Scientist: The target is peptide deformylase from Desulfurella: MIEIVKFPDKLLKKQSLDVDSINNEILSIADKLTFVLDYYNHCVGIAAVQIGYLTRIVAVDVSKTKNKNHGRIIMINPAILEKSLDGIVTKEGCLSIPDYLAYVSRPKKITVGYIDLNGKKQTLEAKRFEAVVIQHEIDHLDGILFIDKIASTDCLIDRI

The starting design is a 68-residue minibinder: QHMSAETRQQIKELVDKLEELAELGLAQDNEEYDEAYTELNKLVVAEMRAGNESEISPEALMFFDADI

Predicted structure:
Amino acid sequence: MIEIVKFPDKLLKKQSLDVDSINNEILSIADKLTFVLDYYNHCVGIAAVQIGYLTRIVAVDVSKTKNKNHGRIIMINPAILEKSLDGIVTKEGCLSIPDYLAYVSRPKKITVGYIDLNGKKQTLEAKRFEAVVIQHEIDHLDGILFIDKIASTDCLIDRI
Amino acid sequence: QHMSAETRQQIKELVDKLEELAELGLAQDNEEYDEAYTELNKLVVAEMRAGNESEISPEALMFFDADI
């Protein structure tokens, strides 16, 4: 069982470190992120810090929704290269914050650069919900939680 | 507080439009799709914040309901 790091654990506020080479440790972390995506039916994204590794790796898969998407993506050292001025508000939730949901505004379109598991540089344009998920996961790598991005406490909702 | 019949119909029409455009292969780079998605998002979020989430169709929720 992979244990999920839960708010208010201080680990979630730490900066994750760049990956310099793709070795067996990095591949093992990627496998664990994939396991989390499969284990939790409603999970569409997870960052390595949420399973205890301060390493800049995220996994995203929004194919469980009706949204147009790029399938399952493992991103190493992801960076947002461009983002739209236009935003959308969505209701966000996170395995690391089981007690709350929040309405968060984010750019509705981004271009993200990352390294794939084969060590190849990739560039991806994501829109709408997929863009929201990628931004949420990248925030985790910077120690930013979705509850840090609400406009007011009115946006915070108790989860059943 | 209840979702109005007008809003319920608007949500249905927007979901139908998004599904129709997606079937034609237009979901990635189409202004009409982007506008419909944006409008649907605004209506759904407004109804959720008004306490009417249980009245939102499952078809509409499939665009927005997931743990990130």
């Amino acid at each position: 069982m992979i244990e999920i790091v839960k708010f208010p654990d201080k680990l979630l506020k730490k900066q994750s470190l760049d990956v310099d080479s793709i070795n067996n440790e990095i591949l093992s972390i990627a496998d664990k992120l994939t396991f989390v995506l499969d284990y939790y039916n409603h999970c569409v994204g997870i960052a390595a810090v949420q399973i205890g590794y301060l390493t800049r790796i995220v996994a995203v898969d929004v194919s469980k929704t009706k949204n147009k998407n790029h399938g399952r993506i493992i991103m190493i050292n992801p960076a947002i290269l461009e983002k739209s001025l236009d935003g959308i508000v969505t209701k966000e939730g996170c395995l690391s914050i089981p007690d709350y949901l929040a309405y968060v505004s984010r750019p509705k379109k981004i271009t993200v650069g990352y390294i794939d598991l084969n060590g190849k540089k990739q560039t991806l344009e994501a829109k709408r919900f997929e863009a929201v998920v990628i931004q949420h996961e990248i925030d985790h790598l910077d120690g930013i939680l979705f509850i840090d991005k609400i406009a007011s406490t009115d946006c915070l909702i108790d989860r059943i | 507080q209840h979702m109005s019949a007008e809003t319920r119909q608007q949500i249905k029409e927007l979901v139908d439009k998004l599904e129709e455009l997606a079937e034609l292969g237009l979901a990635q780079d189409n202004e009409e799709y982007d506008e419909a998605y944006t409008e649907l998002n605004k209506l759904v979020v407004a109804e959720m914040r008004a306490g009417n989430e249980s009245e939102i169709s499952p078809e509409a929720l499939m665009f927005f309901d997931a743990d990130i």

Where does it sit?

Colleague: Its second helix lies against target V89, K91, Y103 and R128, while its first and third helices meet the loop around target K66. Its tail runs past target V44 and G93 toward F129, V133 and H136. Every structure and binding outcome here is computed, not measured.

Scientist: Call the best design so far the template. What happens with M48Q and M62N together?

Colleague: The modelled interface improves greatly, and this candidate becomes the template. In helix 2, binder Q48 rests against target K91 and Y103, as methionine does. In helix 3, binder N62 keeps contact with target K66, hydrogen-bonds to its backbone and adds contact with T65. This comparison cannot divide the credit between the mutations.

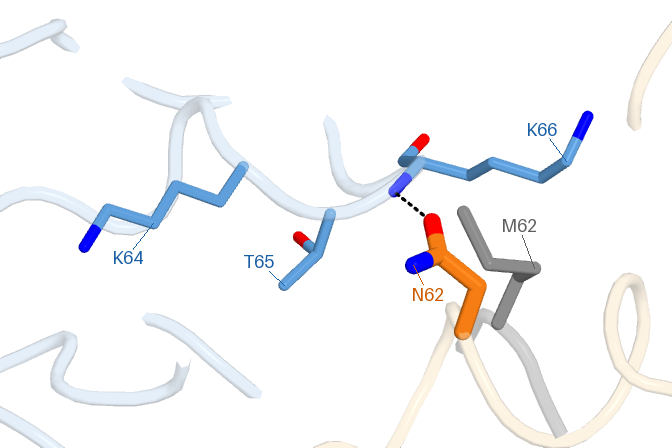
M62N beside target K64, T65 and K66, with the old side chain gray, the new one orange and target residues blue. These views use one predicted model apiece and draw its polar contacts as dashes; some don't hold up in repeat predictions, and the text doesn't count them.

Scientist: What about Y37H, in helix 2?

Colleague: It ranks far lower. The tyrosine hydrogen-bonds to target N67 and lies against R128, whereas the histidine candidate cannot be placed reliably. The smaller ring may fill that space poorly, but there are no dependable new contacts to check.

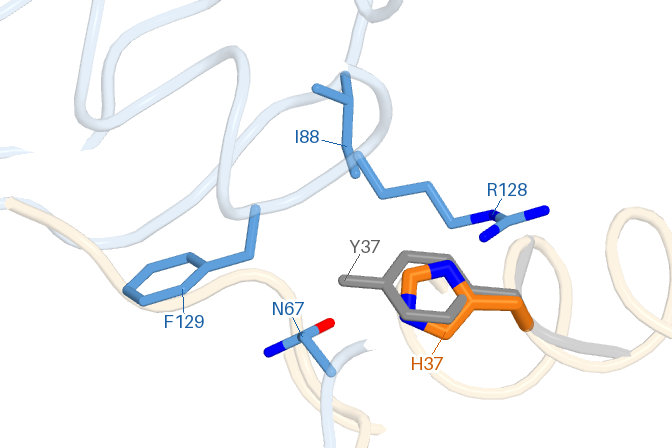
Y37H, laid onto the earlier pose, with target N67, I88, R128 and F129.

Scientist: And R49F with F63D?

Colleague: Predicted binding is weaker. Binder residue 49 leaves target Y103 for G87 and S105 through P107. Binder F63 touches target K66 and bonds through its backbone to N67, but aspartate finds no stable partner. The whole binder shifts, gaining contacts with target A151 and D154 while losing salt bridges to K66 and K127 and a hydrogen bond to R128. Either mutation could be responsible.

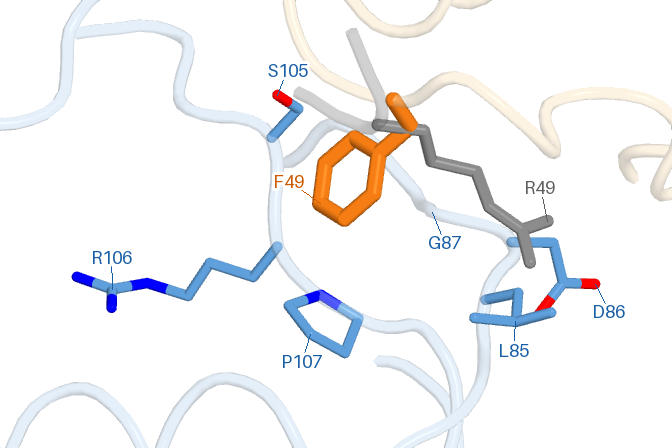
R49F near target G87, S105, R106 and P107, with the old binder laid onto the new pose.

Scientist: How do F63Y and I68E fare?

Colleague: The ranking is about the same, so the template stays. Binder Y63 preserves the phenylalanine's contacts. At the tail's tip, I68 only grazes target G45, G93 and C94 in this template, while glutamate hydrogen-bonds to G93 and meets E92, V133 and H136. Repulsion from the negative charge of target E92 may offset those gains.

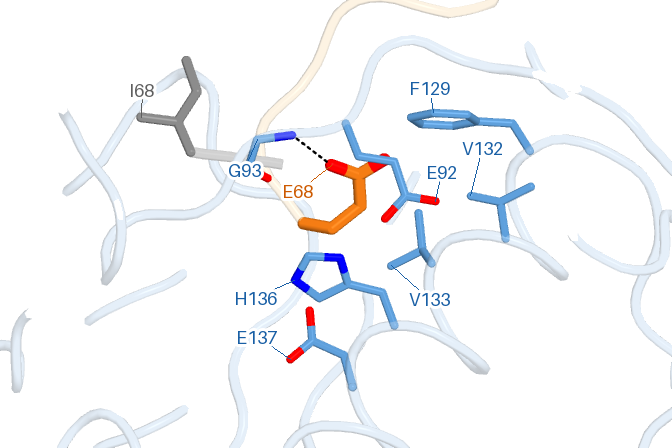
I68E near target E92, G93, V133 and H136, with the old binder laid onto the new pose.

Scientist: What does the neighboring tail mutation D67S do?

Colleague: Its predicted effect is negative. The aspartate lightly brushes the target loops around V44 and G93. Serine lies against target H42 and makes backbone hydrogen bonds with H42 and V44, so the contacts don't explain the decline.

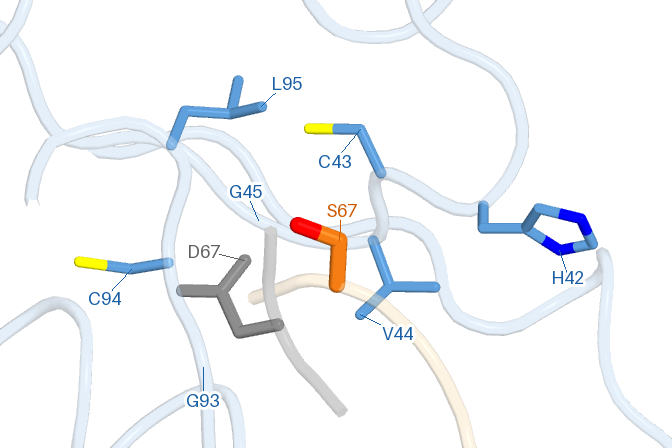
D67S with target H42, V44 and G93.

Scientist: And D67N?

Colleague: This candidate also ranks lower. Asparagine, similar in shape to aspartate but uncharged, replaces the light contacts with backbone bonds to target H42 and V44 and a hydrogen bond to R159. Added hydrogen bonds evidently don't guarantee a better prediction.

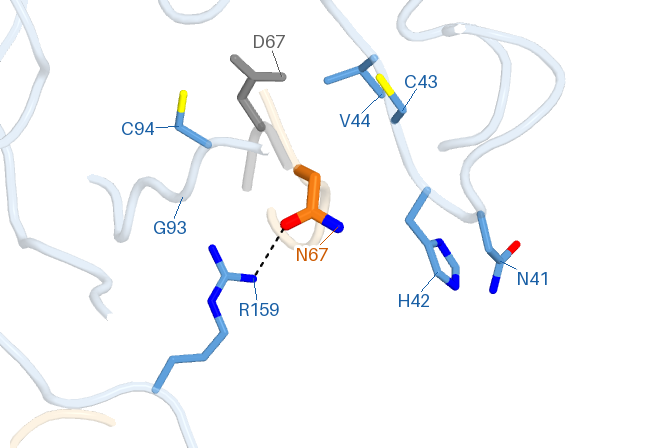
D67N with target H42, V44 and R159.

Scientist: What if N62M restores the original methionine?

Colleague: The modelled interface deteriorates, so binder N62 stays. Methionine still touches target K66 and pairs with its backbone, but loses T65. Because binder Q48 is unchanged, this isolates a benefit from asparagine, whose short polar side chain probably suits the backbone of that target loop.

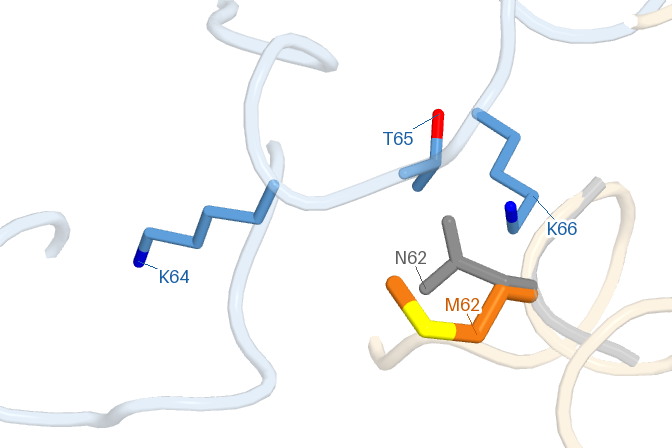
N62M beside target K64, T65 and K66.

Scientist: How about D67L?

Colleague: Predicted binding is essentially unchanged, and the template keeps aspartate. In place of glancing contacts, leucine makes backbone bonds with target H42 and V44 and leans on L95. Elsewhere, binder Y37 loses its hydrogen bond to target N67. Leucine is uncharged too, so charge loss alone cannot explain the serine and asparagine results.

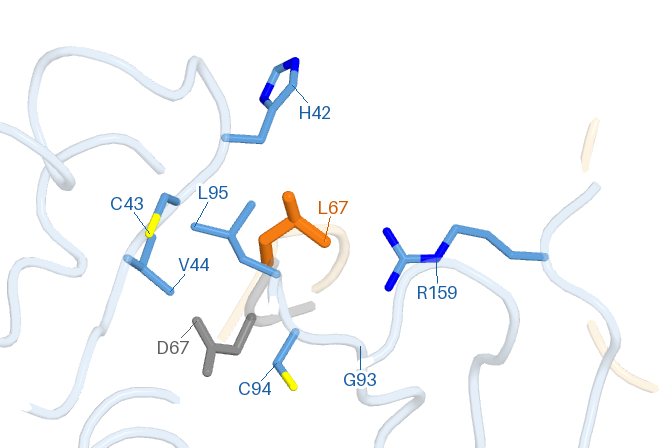
D67L with target H42, V44 and L95.

Scientist: What comes of pairing Y37T with R49L?

Colleague: The predicted effect is strongly negative. In the template, these helix 2 positions contact target N67, R128 and Y103, but the candidate has no trustworthy placement. That echoes Y37H and suggests the tyrosine matters, although R49L may contribute.

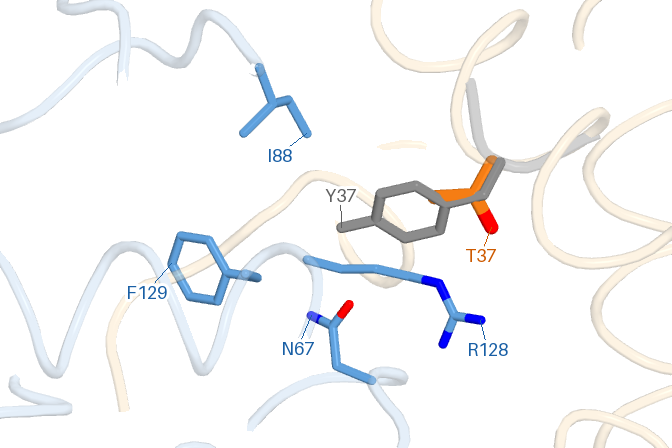
Y37T, laid onto the earlier pose, with target N67, I88, R128 and F129.

Scientist: What about A27D, in the loop after helix 1?

Colleague: Predicted binding is much weaker. Alanine touches target K68, and its backbone hydrogen-bonds to R128. Aspartate adds a salt bridge with K68 but loses that bond. Binder Y33 also loses contact with target R128, though binder T38 gains a hydrogen bond to it. Disturbing the arrangement around this arginine seems to cost more than the charge pair returns.

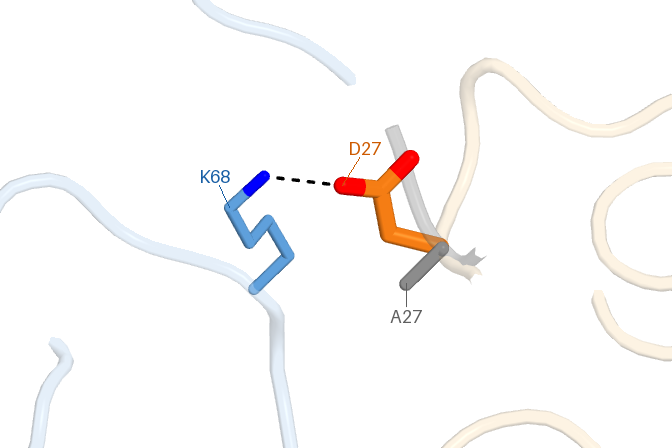
A27D beside target K68.

Scientist: And E19D, in helix 1?

Colleague: It ranks higher and becomes the template. Both acids form a salt bridge with target K66, but with aspartate, binder N62 also gains a backbone-to-backbone hydrogen bond with that lysine. The shorter side chain may let the target loop settle more closely against the binder.

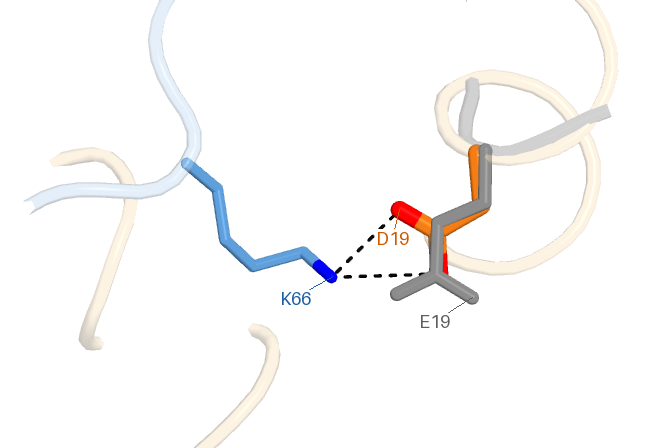
E19D beside target K66.

Scientist: What does I68M do at the tip?

Colleague: Predicted binding is stronger, and the mutation joins the template. In the model carrying D19, binder I68 already sits against target V44, E92, F129, V133 and H136. Methionine keeps most of this, along with the backbone bond to target G93, and reaches V132 while giving up V44 and a hydrogen bond to H136. Its longer, flexible chain plausibly fits this largely nonpolar pocket better than branched isoleucine.

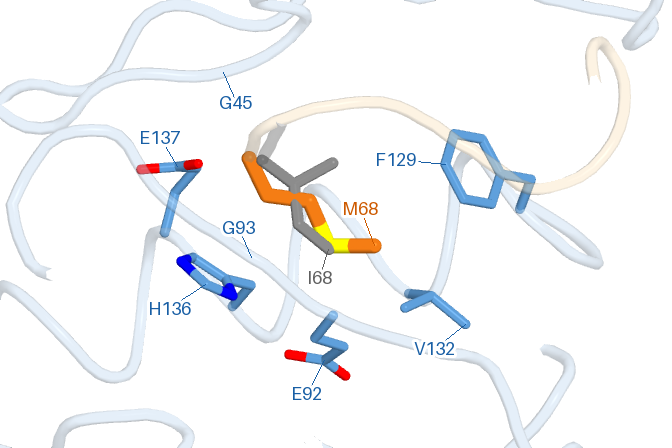
I68M among target E92, G93, F129, V132 and H136.

Scientist: How does E53Y fare, in the loop after helix 2?

Colleague: The modelled interface deteriorates sharply. Glutamate forms a salt bridge with target K91, which tyrosine hardly reaches. Binder D65 pairs with that lysine instead, and binder Q28 meets target K68, but these apparently cannot replace the original charge pair.

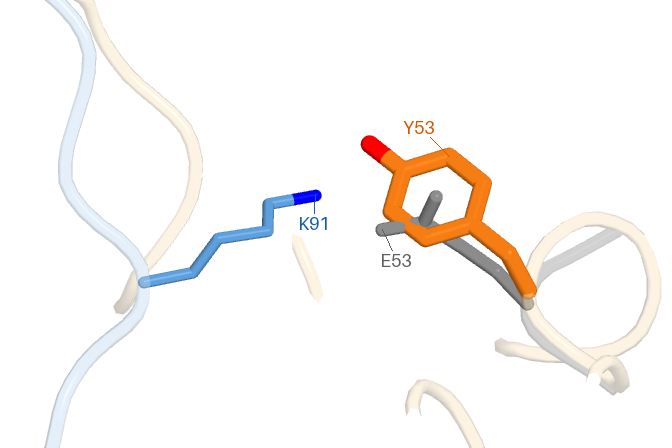
E53Y beside target K91.

Scientist: What about D67L on the present template?

Colleague: Again the predicted effect is neutral, and aspartate stays. Here binder D67 touches target C94 and forms a salt bridge with R159. Leucine trades those for contact with target G93 and keeps the backbone bonds to H42 and V44. The salt bridge therefore looks replaceable.

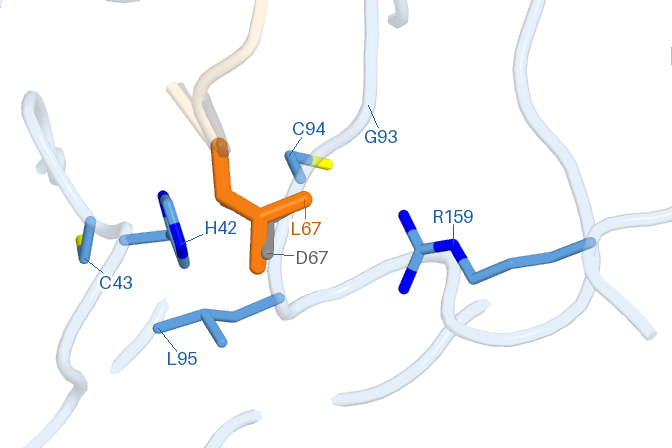
D67L with target H42, G93, C94 and R159.

Scientist: And N41M together with D67H?

Colleague: That candidate ranks far lower. In helix 2 of the template, N41 touches target I88 and hydrogen-bonds to the V89 backbone, a bond methionine's side chain could not reproduce. Histidine also removes the acid facing target R159. With no reliable bound arrangement, neither mutation can be singled out.

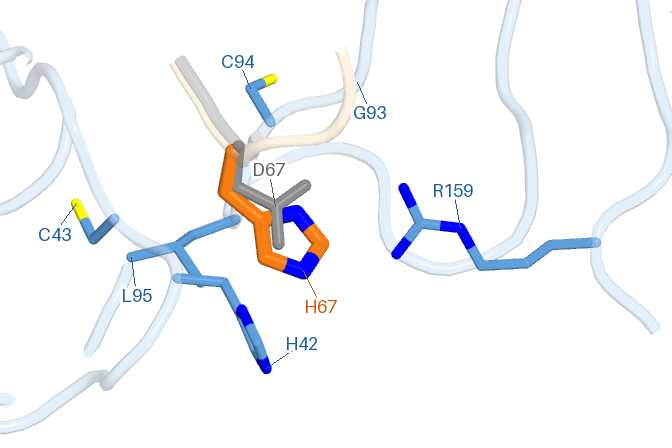
D67H with target H42, G93, C94 and R159.

Scientist: What happens with R49M alone?

Colleague: The modelled interface holds steady, and the template keeps arginine. Both side chains lie against target Y103, which suggests that the contact depends more on a long carbon chain than on positive charge.

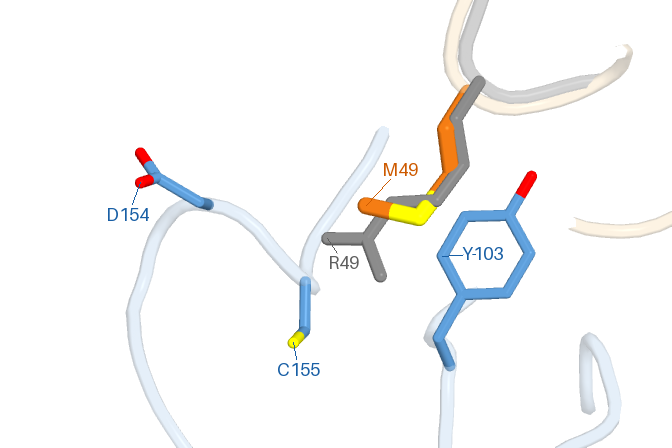
R49M with target Y103, D154 and C155.

Scientist: How about F63W with D67M?

Colleague: Expected binding is far weaker. Tryptophan keeps the phenylalanine's contacts and also presses against target N67. Methionine retains the tail's backbone bonds and touches target H42, G93, C94 and R159, without the salt bridge. Binder Y37 loses its hydrogen bond to target N67. Each loss is tolerated in one of the D67L candidates, so added bulk may be the trouble, though the contacts don't settle it.

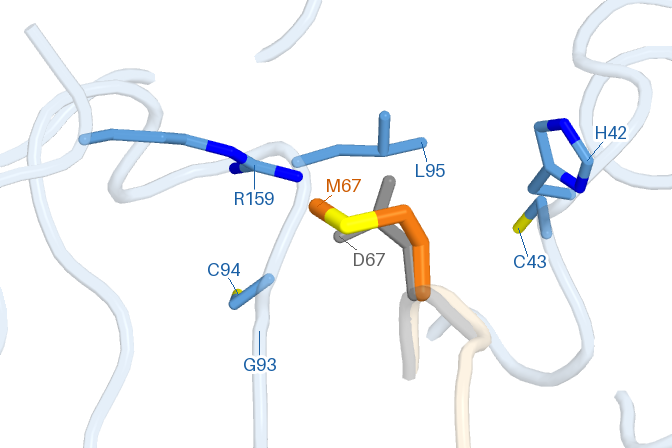
D67M with target H42, G93, C94 and R159.

Scientist: And D29N, in the loop before helix 2?

Colleague: It ranks about level with the template and isn't carried forward. Aspartate forms a salt bridge with target K127 but sits near the negative E125. Asparagine hydrogen-bonds to that lysine instead, so losing both an attraction and a repulsion may roughly balance out.

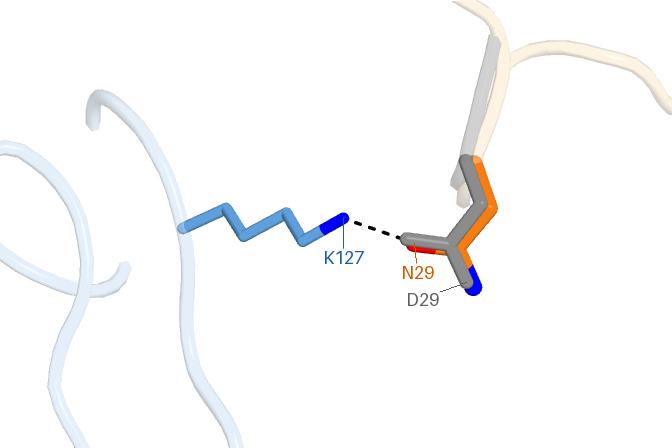
D29N beside target K127.

Scientist: Which design is best overall?

Colleague: The one carrying E19D, M48Q, M62N and I68M. It ranks far higher than the start, and its interface is predicted with confidence. Its sequence is: QHMSAETRQQIKELVDKLDELAELGLAQDNEEYDEAYTELNKLVVAEQRAGNESEISPEALNFFDADM

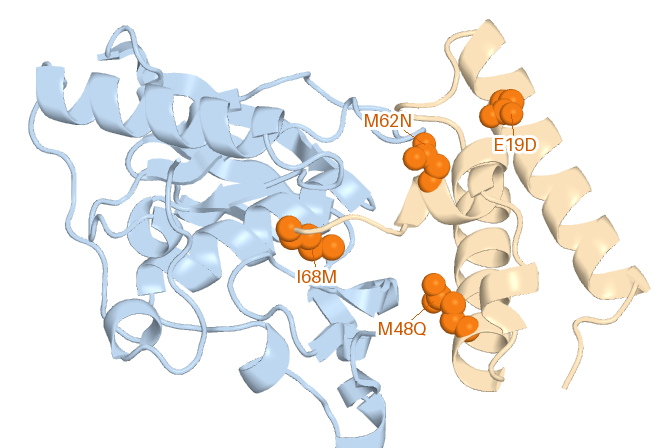
The whole final complex, with the target pale blue, the binder pale orange and side chains that differ from the start as orange spheres.

Scientist: So what does this target want from a binder?

Colleague: The predictions favor acids facing two of its lysines: a short one at binder position 19 for target K66, and glutamate at 53 for target K91. They prefer asparagine to methionine at 62, against the target's T65 and K66 loop, and flexible, nonpolar methionine at 68, in the pocket lined by target F129, V132, V133 and H136. Around target R128, they favor keeping the binder's small A27 and aromatic Y37. Binder N41 and F63 also look worth keeping, though that evidence comes only from paired mutations.

There is more freedom at binder positions 49, 29 and 67, which accept methionine, asparagine and leucine respectively. The predictions argue against serine or asparagine at 67, a smaller residue at 37, aspartate at 27 and tyrosine at 53, and against enlarging 63 and 67 together to tryptophan and methionine, even though that adds contacts.